# Shaping an antibody against an acyl carrier protein

The target is an acyl carrier protein from Actinomycetes, and the binder is an antibody Fv with heavy and light chains.

Target: MAYSEKEILDGLAEIIDEIAGVPAAEVTPEKSFVDDLDIDSLSMVEIAVAAQDKFGVEIPDDQLKDLKTVQDVINYIQK

Starting design: VH: EVQLVQSGAEVKKPGESLKISCKASGYISTLPGNGWVRQMPGKGLEWMGIIYPSIGHTRYSPSFQGQVTISADKSISTAYLQWSSLKASDTAMYYCARQAKKKYSFEYWGQGTLVTVSS VL: DIQMTQSPSSLSASVGDRVTITCQASQDEEIYLNWYQQKPGKAPKLLIYDASNLGTGVPSRFSGSGSGTDFTLTISSLQPEDIATYYCQQFSLNLPWTFGQGTKVEIK

Modelled complex:
């Protein structure tokens, strides 16, 4: 399944808004989950699981820790 | 006043299907997670699962995976708990609860739906 | 699974007594620990979230403490309206998000 960056960003913004309460408009590719969006570990796991379901990818826990920004996740999903 | 309102008590026979509902009003309808909690007669609370209605994302307790279906219709701010084939052991009180924003807790609770399954 | 064990299972105390209920997790993980009060025939009510934060409208005689695997709910001066069953509940990185078995509090 191939998704564009925009499709992935829009989907992630919706997921982050729903799970972490961060307004979708604030979710931009350069934002850090921890430093910019104030997303904690539990929310990050729930966001990852939701993203796996939506985009049909696997994000193992050991790789999730390396995904610091929204762009990192976009890049991961596009692999 | 802002509320979570659950559908009324049910008396069913084994093998019947059932879908109970939990409707949010006011600002509670904007809260992210809708959880379901079972309380068997005289027993404690058991977390069954949670749904995030806006994205349809659902997580289940392993004890309930495959036993029930959690769903939502975000257009009417309503979450559902559903059985395809009830058992007598499903007799219990079922609560819905909403997760508070930016908190890992169930701050808002429905009044409960008593489900009685007997022949 | 993380199991939450409460102690005691039940207690009986006099009005004005200090009451302490403990909750112990079976595993040492990052736990967000909540306390709920359930009066007979009623839905649970959030008392304490994330170990020590008072829920909305909760009287100040209730307090929570603890970290790691050991958590405590304290009622500094038990009141007649505090007759209820008290549950701890954990949120963590791993499912399920479990409740303790409950502690029934009665007035002597």
């Amino acid at each position: 399944m191939a998704y564009s960056e925009k499709e992935i960003l829009d989907g992630l913004a919706e997921i982050i808004d729903e799970i972490a309460g961060v307004p979708a408009a604030e979710v931009t590719p350069e934002k850090s989950f921890v430093d910019d969006l104030d997303i904690d570990s539990l929310s990050m796991v729930e966001i990852a699981v939701a993203a796996q379901d939506k985009f049909g990818v696997e994000i193992p826990d050991d790789q999730l820790k390396d995904l610091k920004t929204v762009q990192d996740v976009i890049n991961y999903i596009q692999k | 006043e802002v509320q979570l309102v659950q559908s009324g008590a049910e008396v069913k026979k084994p093998g019947e299907s059932l879908k109970i509902s939990c409707k949010a009003s006011g600002y509670i309808s904007t809260l992210p997670g809708n959880g379901w909690v079972r309380q068997m007669p005289g027993k404690g609370l058991e977390w069954m699962g949670i749904i995030y209605p806006s994205i349809g994302h659902t997580r289940y307790s392993p004890s309930f995976q495959g036993q029930v279906t959690i769903s939502a219709d975000k257009s009417i701010s309503t979450a559902y708990l559903q059985w395809s084939s009830l058992k007598a052991s499903d007799t219990a009180m079922y609560y819905c609860a909403r997760q508070a924003k930016k908190k890992y807790s169930f701050e808002y609770w429905g009044q409960g739906t008593l489900v009685t399954v007997s022949s | 699974d993380i199991q939450m064990t409460q102690s005691p299972s039940s207690l009986s105390a006099s009005v004005g007594d200090r009451v302490t209920i403990t909750c112990q997790a079976s595993q040492d993980e990052e736990i967000y620990l909540n306390w709920y009060q359930q009066k007979p025939g009623k839905a649970p009510k959030l008392l304490i979230y994330d170990a020590s934060n008072l829920g909305t409208g909760v009287p100040s005689r209730f307090s929570g403490s603890g970290s790691g695997t050991d958590f405590t709910l304290t009622i500094s001066s038990l009141q007649p309206e505090d007759i209820a069953t008290y549950y701890c509940q954990q949120f963590s990185l791993n499912l399920p998000w479990t409740f303790g078995q409950g502690t029934k509090v009665e007035i002597k």

The site is mostly helical, spanning target residues Glu14 to Gly21 and Asp40 to Asp53, and mixes acidic side chains with hydrophobic ones such as Ile19, Leu42 and Val49. Numbering is sequential along each chain. Binder residues are marked heavy or light; the others belong to the target. Every structure and outcome here is computed rather than measured.

## Step 1: heavy Arg59Tyr

Q: Heavy Arg59, in CDR-H2, forms a salt bridge with Glu46 and lies against Val49. Does tyrosine leave the target bound more firmly?

A: No, the predicted grip is far weaker, and no reliable pose emerges. Losing the positive charge near Glu46 is a likely cause.

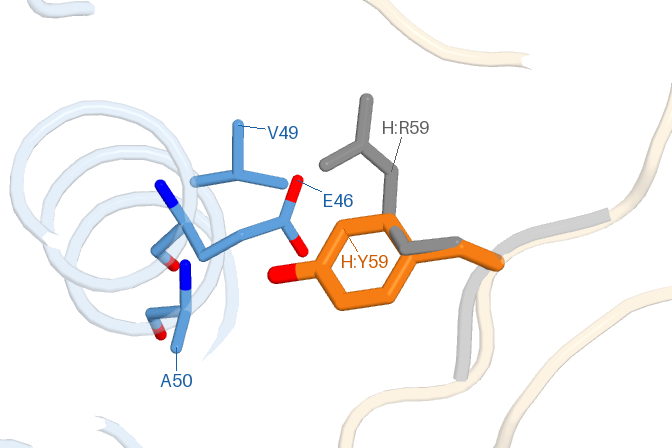
Heavy Arg59Tyr overlaid on the earlier pose near Glu46, Val49 and Ala50, with the old side chain gray, the new orange and target residues blue. The close-ups each come from a single predicted structure, whose polar contacts are dashed; some don't hold up in repeat predictions, and the text doesn't count them.

## Step 2: heavy Tyr52Ser

Q: Heavy Tyr52, also in CDR-H2, rests on Glu18 and Ile19. Is serine expected to increase affinity?

A: No, a large decrease is expected, with the binder's placement uncertain. Serine probably cannot fill the ring's space.

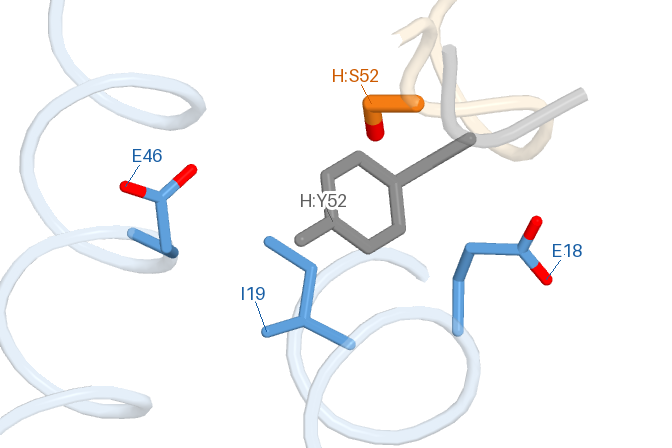
Heavy Tyr52Ser overlaid on the earlier pose near Glu18, Ile19 and Glu46.

## Step 3: heavy Lys102Gly and light Ser92Gly

Q: Heavy Lys102, in CDR-H3, grazes Ala20, while light Ser92, in CDR-L3, grazes Leu42. Does binding rise with glycine at both?

A: Yes, predicted binding rises, and this becomes the working design. Both glycines remain marginal contacts. Heavy Lys101 gains a salt bridge with Asp17 and light Tyr32 meets Asp40, while heavy Tyr104 loses hydrogen bonds to Asp40 and the Ser43 backbone. The loops may settle differently, but this step cannot credit either change alone.

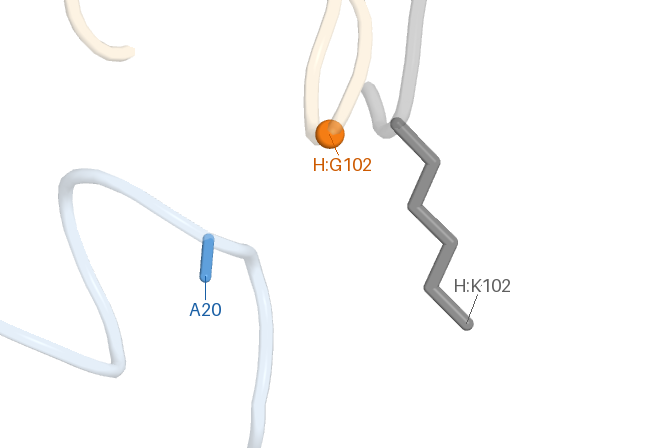
Heavy Lys102Gly beside Ala20.

## Step 4: heavy Tyr52Arg and heavy Arg59Asp

Q: Heavy Tyr52 now touches Glu18, and heavy Arg59 still meets Glu46 and Val49. Does this pair of changes tighten the hold?

A: No, the modelled hold is far looser, without a dependable pose. Aspartate may repel Glu46, and arginine may replace the ring poorly; their effects cannot be separated.

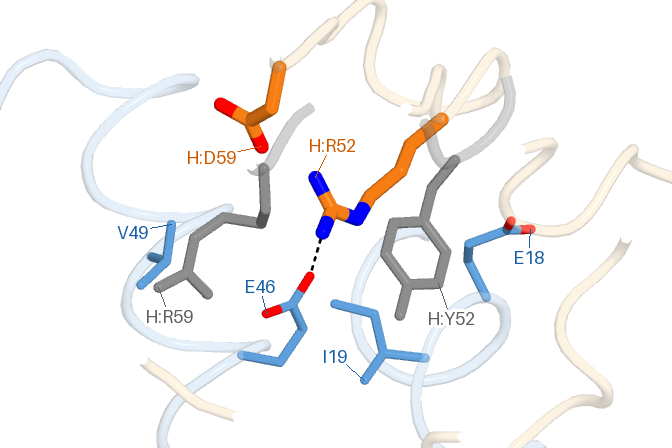
Heavy Tyr52Arg and Arg59Asp with Glu18, Ile19, Glu46 and Val49.

## Step 5: heavy Pro32Ser

Q: Heavy Pro32, in CDR-H1, sits against Glu18. Should we expect higher affinity from serine?

A: No, expect a steep drop, and the complex cannot be modelled with confidence. Proline restricts the backbone, so it may shape the loop as well as touch the target.

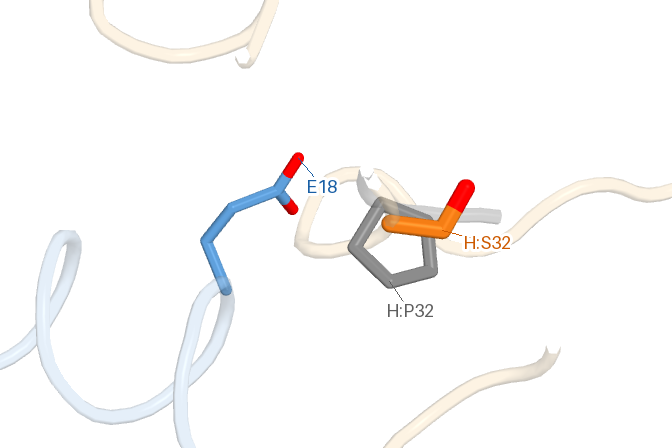
Heavy Pro32Ser overlaid on the earlier pose beside Glu18.

## Step 6: heavy Ile55Val

Q: Heavy Ile55, in CDR-H2, nestles among Glu14, Ile15, Glu18 and Ile19. Does binding rise with valine?

A: No, the prediction stays about flat, so isoleucine remains. Valine keeps Glu14 and Ile15 and loses Ile19. Backbone hydrogen bonds, one linking it to Glu18 and another linking heavy Lys101 to Asp17, may offset the reduced packing.

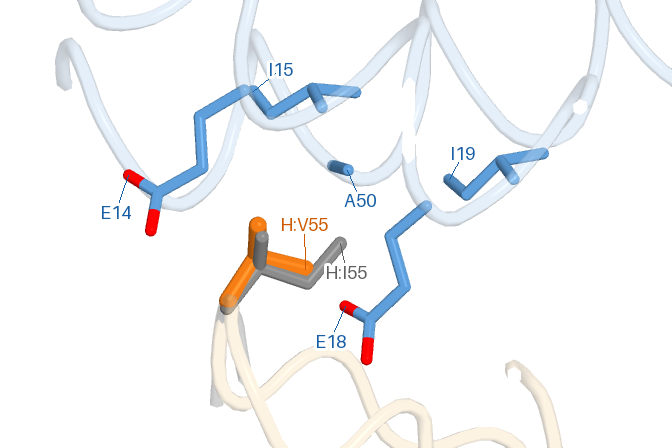
Heavy Ile55Val among Glu14, Ile15, Glu18, Ile19 and Ala50.

## Step 7: heavy Gln99Arg

Q: Heavy Gln99, in CDR-H3, makes no lasting contact with the target. Does arginine hold the target more firmly?

A: Yes, more firmly in the prediction, and the change is kept. Heavy Arg99 takes over the Glu46 salt bridge from heavy Arg59. Heavy Tyr52 shifts from Glu18 to Glu46, adding a hydrogen bond, and heavy Lys101 reaches Glu18. A well-placed positive charge plausibly suits this acidic surface.

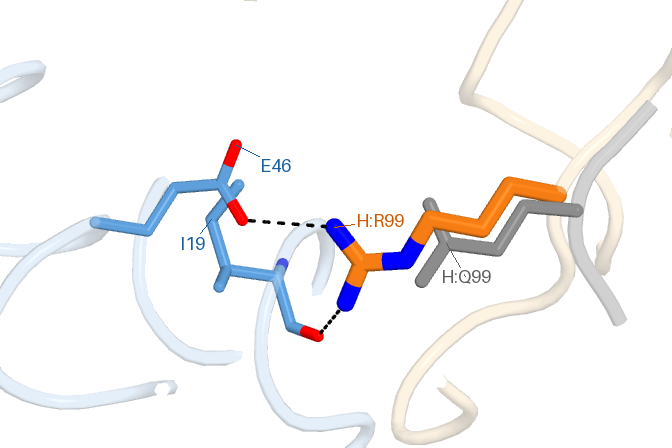
Heavy Gln99Arg near Ile19 and Glu46.

## Step 8: heavy Tyr104His

Q: Heavy Tyr104, in CDR-H3, leans on Leu42 and hydrogen-bonds to Ser43. Is histidine expected to increase affinity?

A: Yes, an increase is expected, and histidine joins the working design. It keeps Leu42 and trades Ser43 for packing and a hydrogen bond at Asp40. Light Fv residue Phe91 regains Leu42, although heavy Tyr52 lets go of Ile19 and Glu46. The smaller polar ring may fit this corner better.

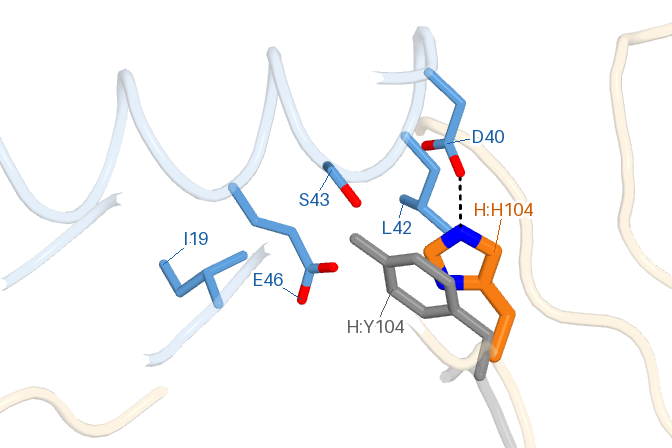
Heavy Tyr104His with Ile19, Asp40, Leu42, Ser43 and Glu46.

## Step 9: heavy Gly102Ser

Q: Heavy Gly102 now makes a backbone-to-backbone hydrogen bond with Ile19. Does binding rise with serine?

A: No, computed binding is about level, and glycine stays. Serine keeps that bond and touches Ala20, but heavy Lys101 loses its Glu18 salt bridge. The gain and loss may cancel.

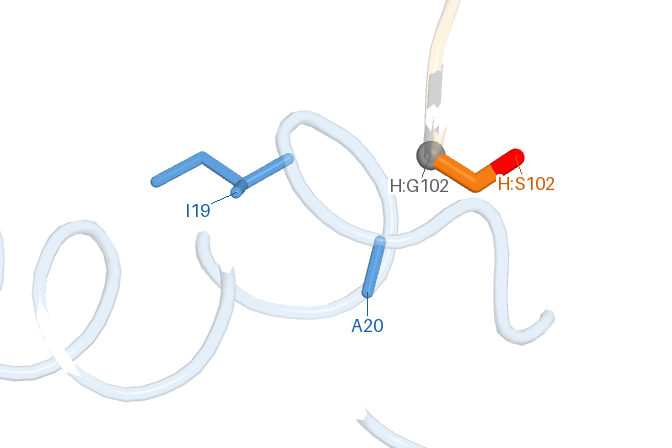
Heavy Gly102Ser beside Ile19 and Ala20.

## Step 10: heavy Gly102Tyr

Q: Starting again from glycine and its bond to Ile19, does tyrosine give a firmer hold?

A: No, a much weaker one is predicted. The bond survives, tyrosine meets Ala20, and heavy Tyr52 and Ser54 gain hydrogen bonds, while heavy Lys101 stops packing against Asp17. These contacts hardly explain so large a loss; the ring may crowd the loop.

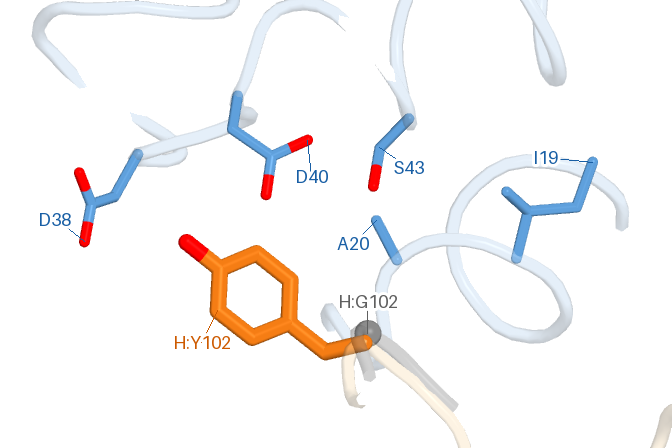
Heavy Gly102Tyr with Ile19, Ala20, Asp38, Asp40 and Ser43.

## Step 11: heavy His57Arg

Q: Heavy His57, in CDR-H2, covers Val49 and Ala50 and hydrogen-bonds to Asp53. Is arginine expected to raise affinity?

A: No, a sharp decrease is expected. Arginine retains only Val49, and heavy Pro32, Ile55 and Arg59 each lose a contact, though heavy Tyr52 bonds to Glu46. A compact fit apparently matters more here than added charge.

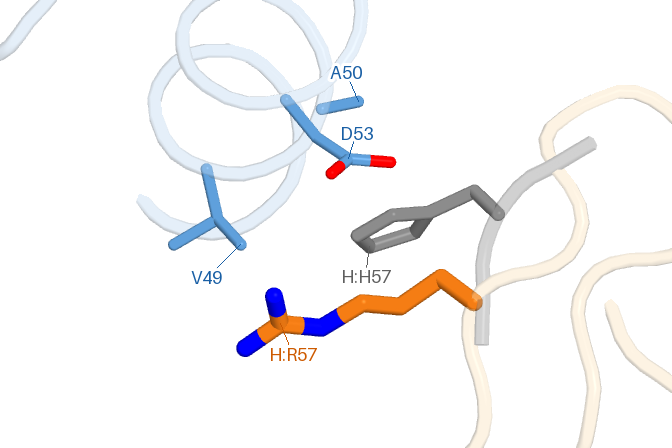
Heavy His57Arg beside Val49, Ala50 and Asp53.

## Step 12: light Glu30Asp

Q: Light Glu30, in CDR-L1, just brushes Ser41. Does binding rise with aspartate?

A: No, predicted binding barely moves, and glutamate stays. The shorter side chain has no persistent contact, but there was probably little to lose.

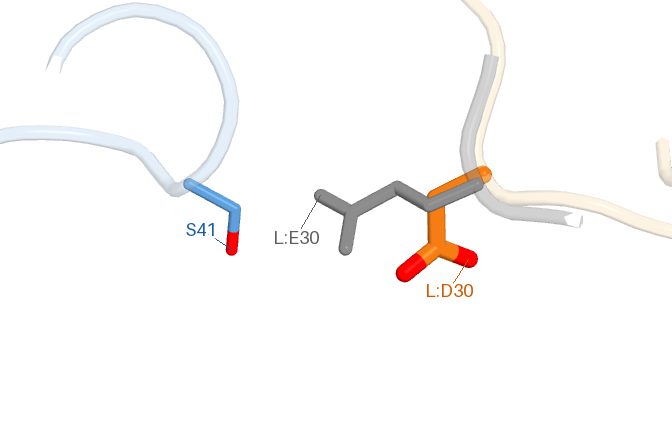
Light Glu30Asp near Ser41.

## Step 13: light Gly92Ser

Q: Light Gly92 only skims Leu42. Does restoring serine bind the target more firmly?

A: No, about as firmly in the model, so glycine remains. Serine skims Leu42 too. This suggests that the gain in step 3 came mainly from heavy Lys102Gly, although the surrounding design has since changed.

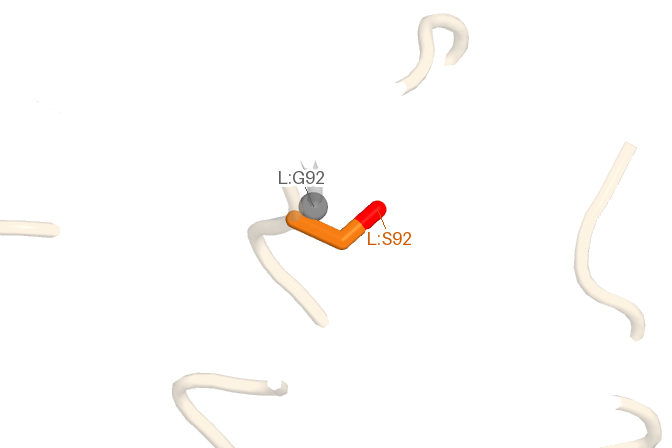
Light Gly92Ser, with no target residue close enough to draw.

## Step 14: heavy Lys101Asn

Q: Heavy Lys101, in CDR-H3, lies along Asp17, Glu18 and Gly21, forming salt bridges with both acids. Is asparagine expected to increase affinity?

A: No, a decrease is expected. Asparagine merely grazes Gly21, and heavy Gly102 loses its bond to Ile19. Heavy Tyr52 recovers contacts, but these apparently cannot replace lysine's reach and charge.

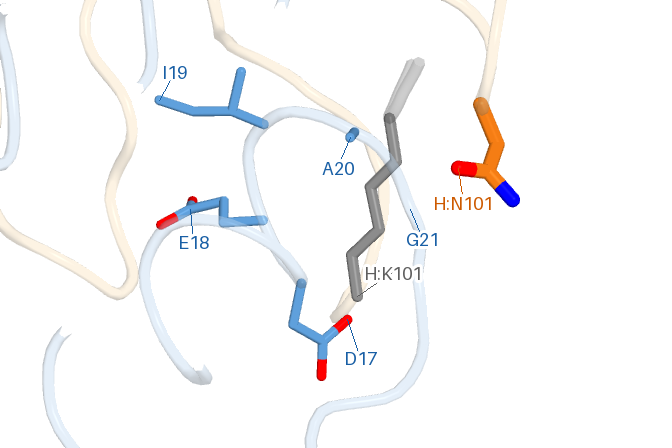
Heavy Lys101Asn with Asp17, Glu18, Ile19, Ala20 and Gly21.

## Step 15: heavy Gly102Thr

Q: Heavy Gly102 holds Ile19 through its backbone. Does binding rise with threonine?

A: No, predicted binding falls steeply. Threonine loses that bond and scarcely reaches Ala20. Heavy Lys101 gives up its Asp17 packing and Glu18 salt bridge, while heavy Tyr52 gains contacts with Glu18 and Glu46. Branching next to the backbone may distort a loop that tolerates serine.

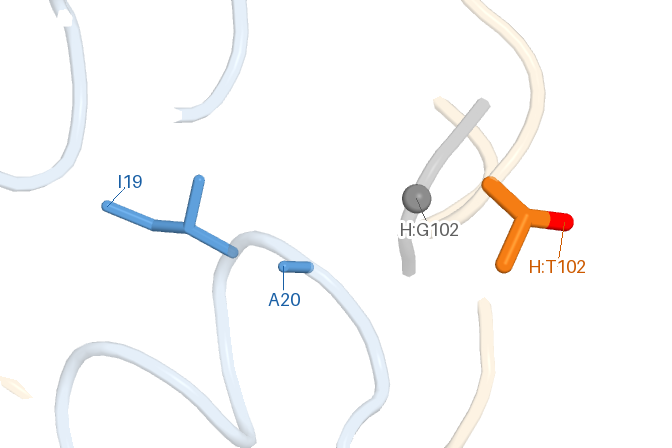
Heavy Gly102Thr beside Ile19 and Ala20.

## The resulting design

The best design is that of step 8, carrying heavy Gln99Arg, Lys102Gly and Tyr104His with light Ser92Gly. It is predicted to bind far better than the start, with a confidently modelled interface.

Final design: VH: EVQLVQSGAEVKKPGESLKISCKASGYISTLPGNGWVRQMPGKGLEWMGIIYPSIGHTRYSPSFQGQVTISADKSISTAYLQWSSLKASDTAMYYCARRAKGKHSFEYWGQGTLVTVSS VL: DIQMTQSPSSLSASVGDRVTITCQASQDEEIYLNWYQQKPGKAPKLLIYDASNLGTGVPSRFSGSGSGTDFTLTISSLQPEDIATYYCQQFGLNLPWTFGQGTKVEIK

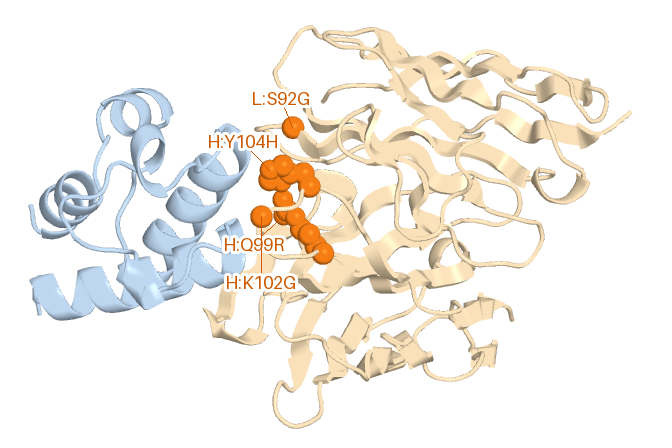
The final complex, with the target pale blue, the binder pale orange and side chains that differ from the start as orange spheres.

## What this target wants

The predictions favor positive side chains that reach the target's acids: heavy Arg99 for Glu46, and heavy Lys101 for Asp17 and Glu18. They favor compact polar rings where an acid borders a hydrophobic patch: heavy His104 at Asp40 and Leu42, and heavy His57 at Asp53, Val49 and Ala50. Heavy position 102 does best with glycine or serine, its backbone bonded to Ile19.

Heavy Pro32 packs against Glu18, and heavy Ile55, or valine, against Glu14 and Ile15. Light Tyr32, Phe91 and Leu93 surround Leu42, and light Trp97 meets Glu46, though these four go untested. Light positions 30 and 92 tolerate the small changes tried.

The predictions argue against bulk or branching at heavy 102, arginine at heavy 57, asparagine at heavy 101 and serine at heavy 32. They also favor keeping heavy Tyr52 and Arg59: both end with little or no direct contact, but every earlier variant replacing them loses a reliable pose.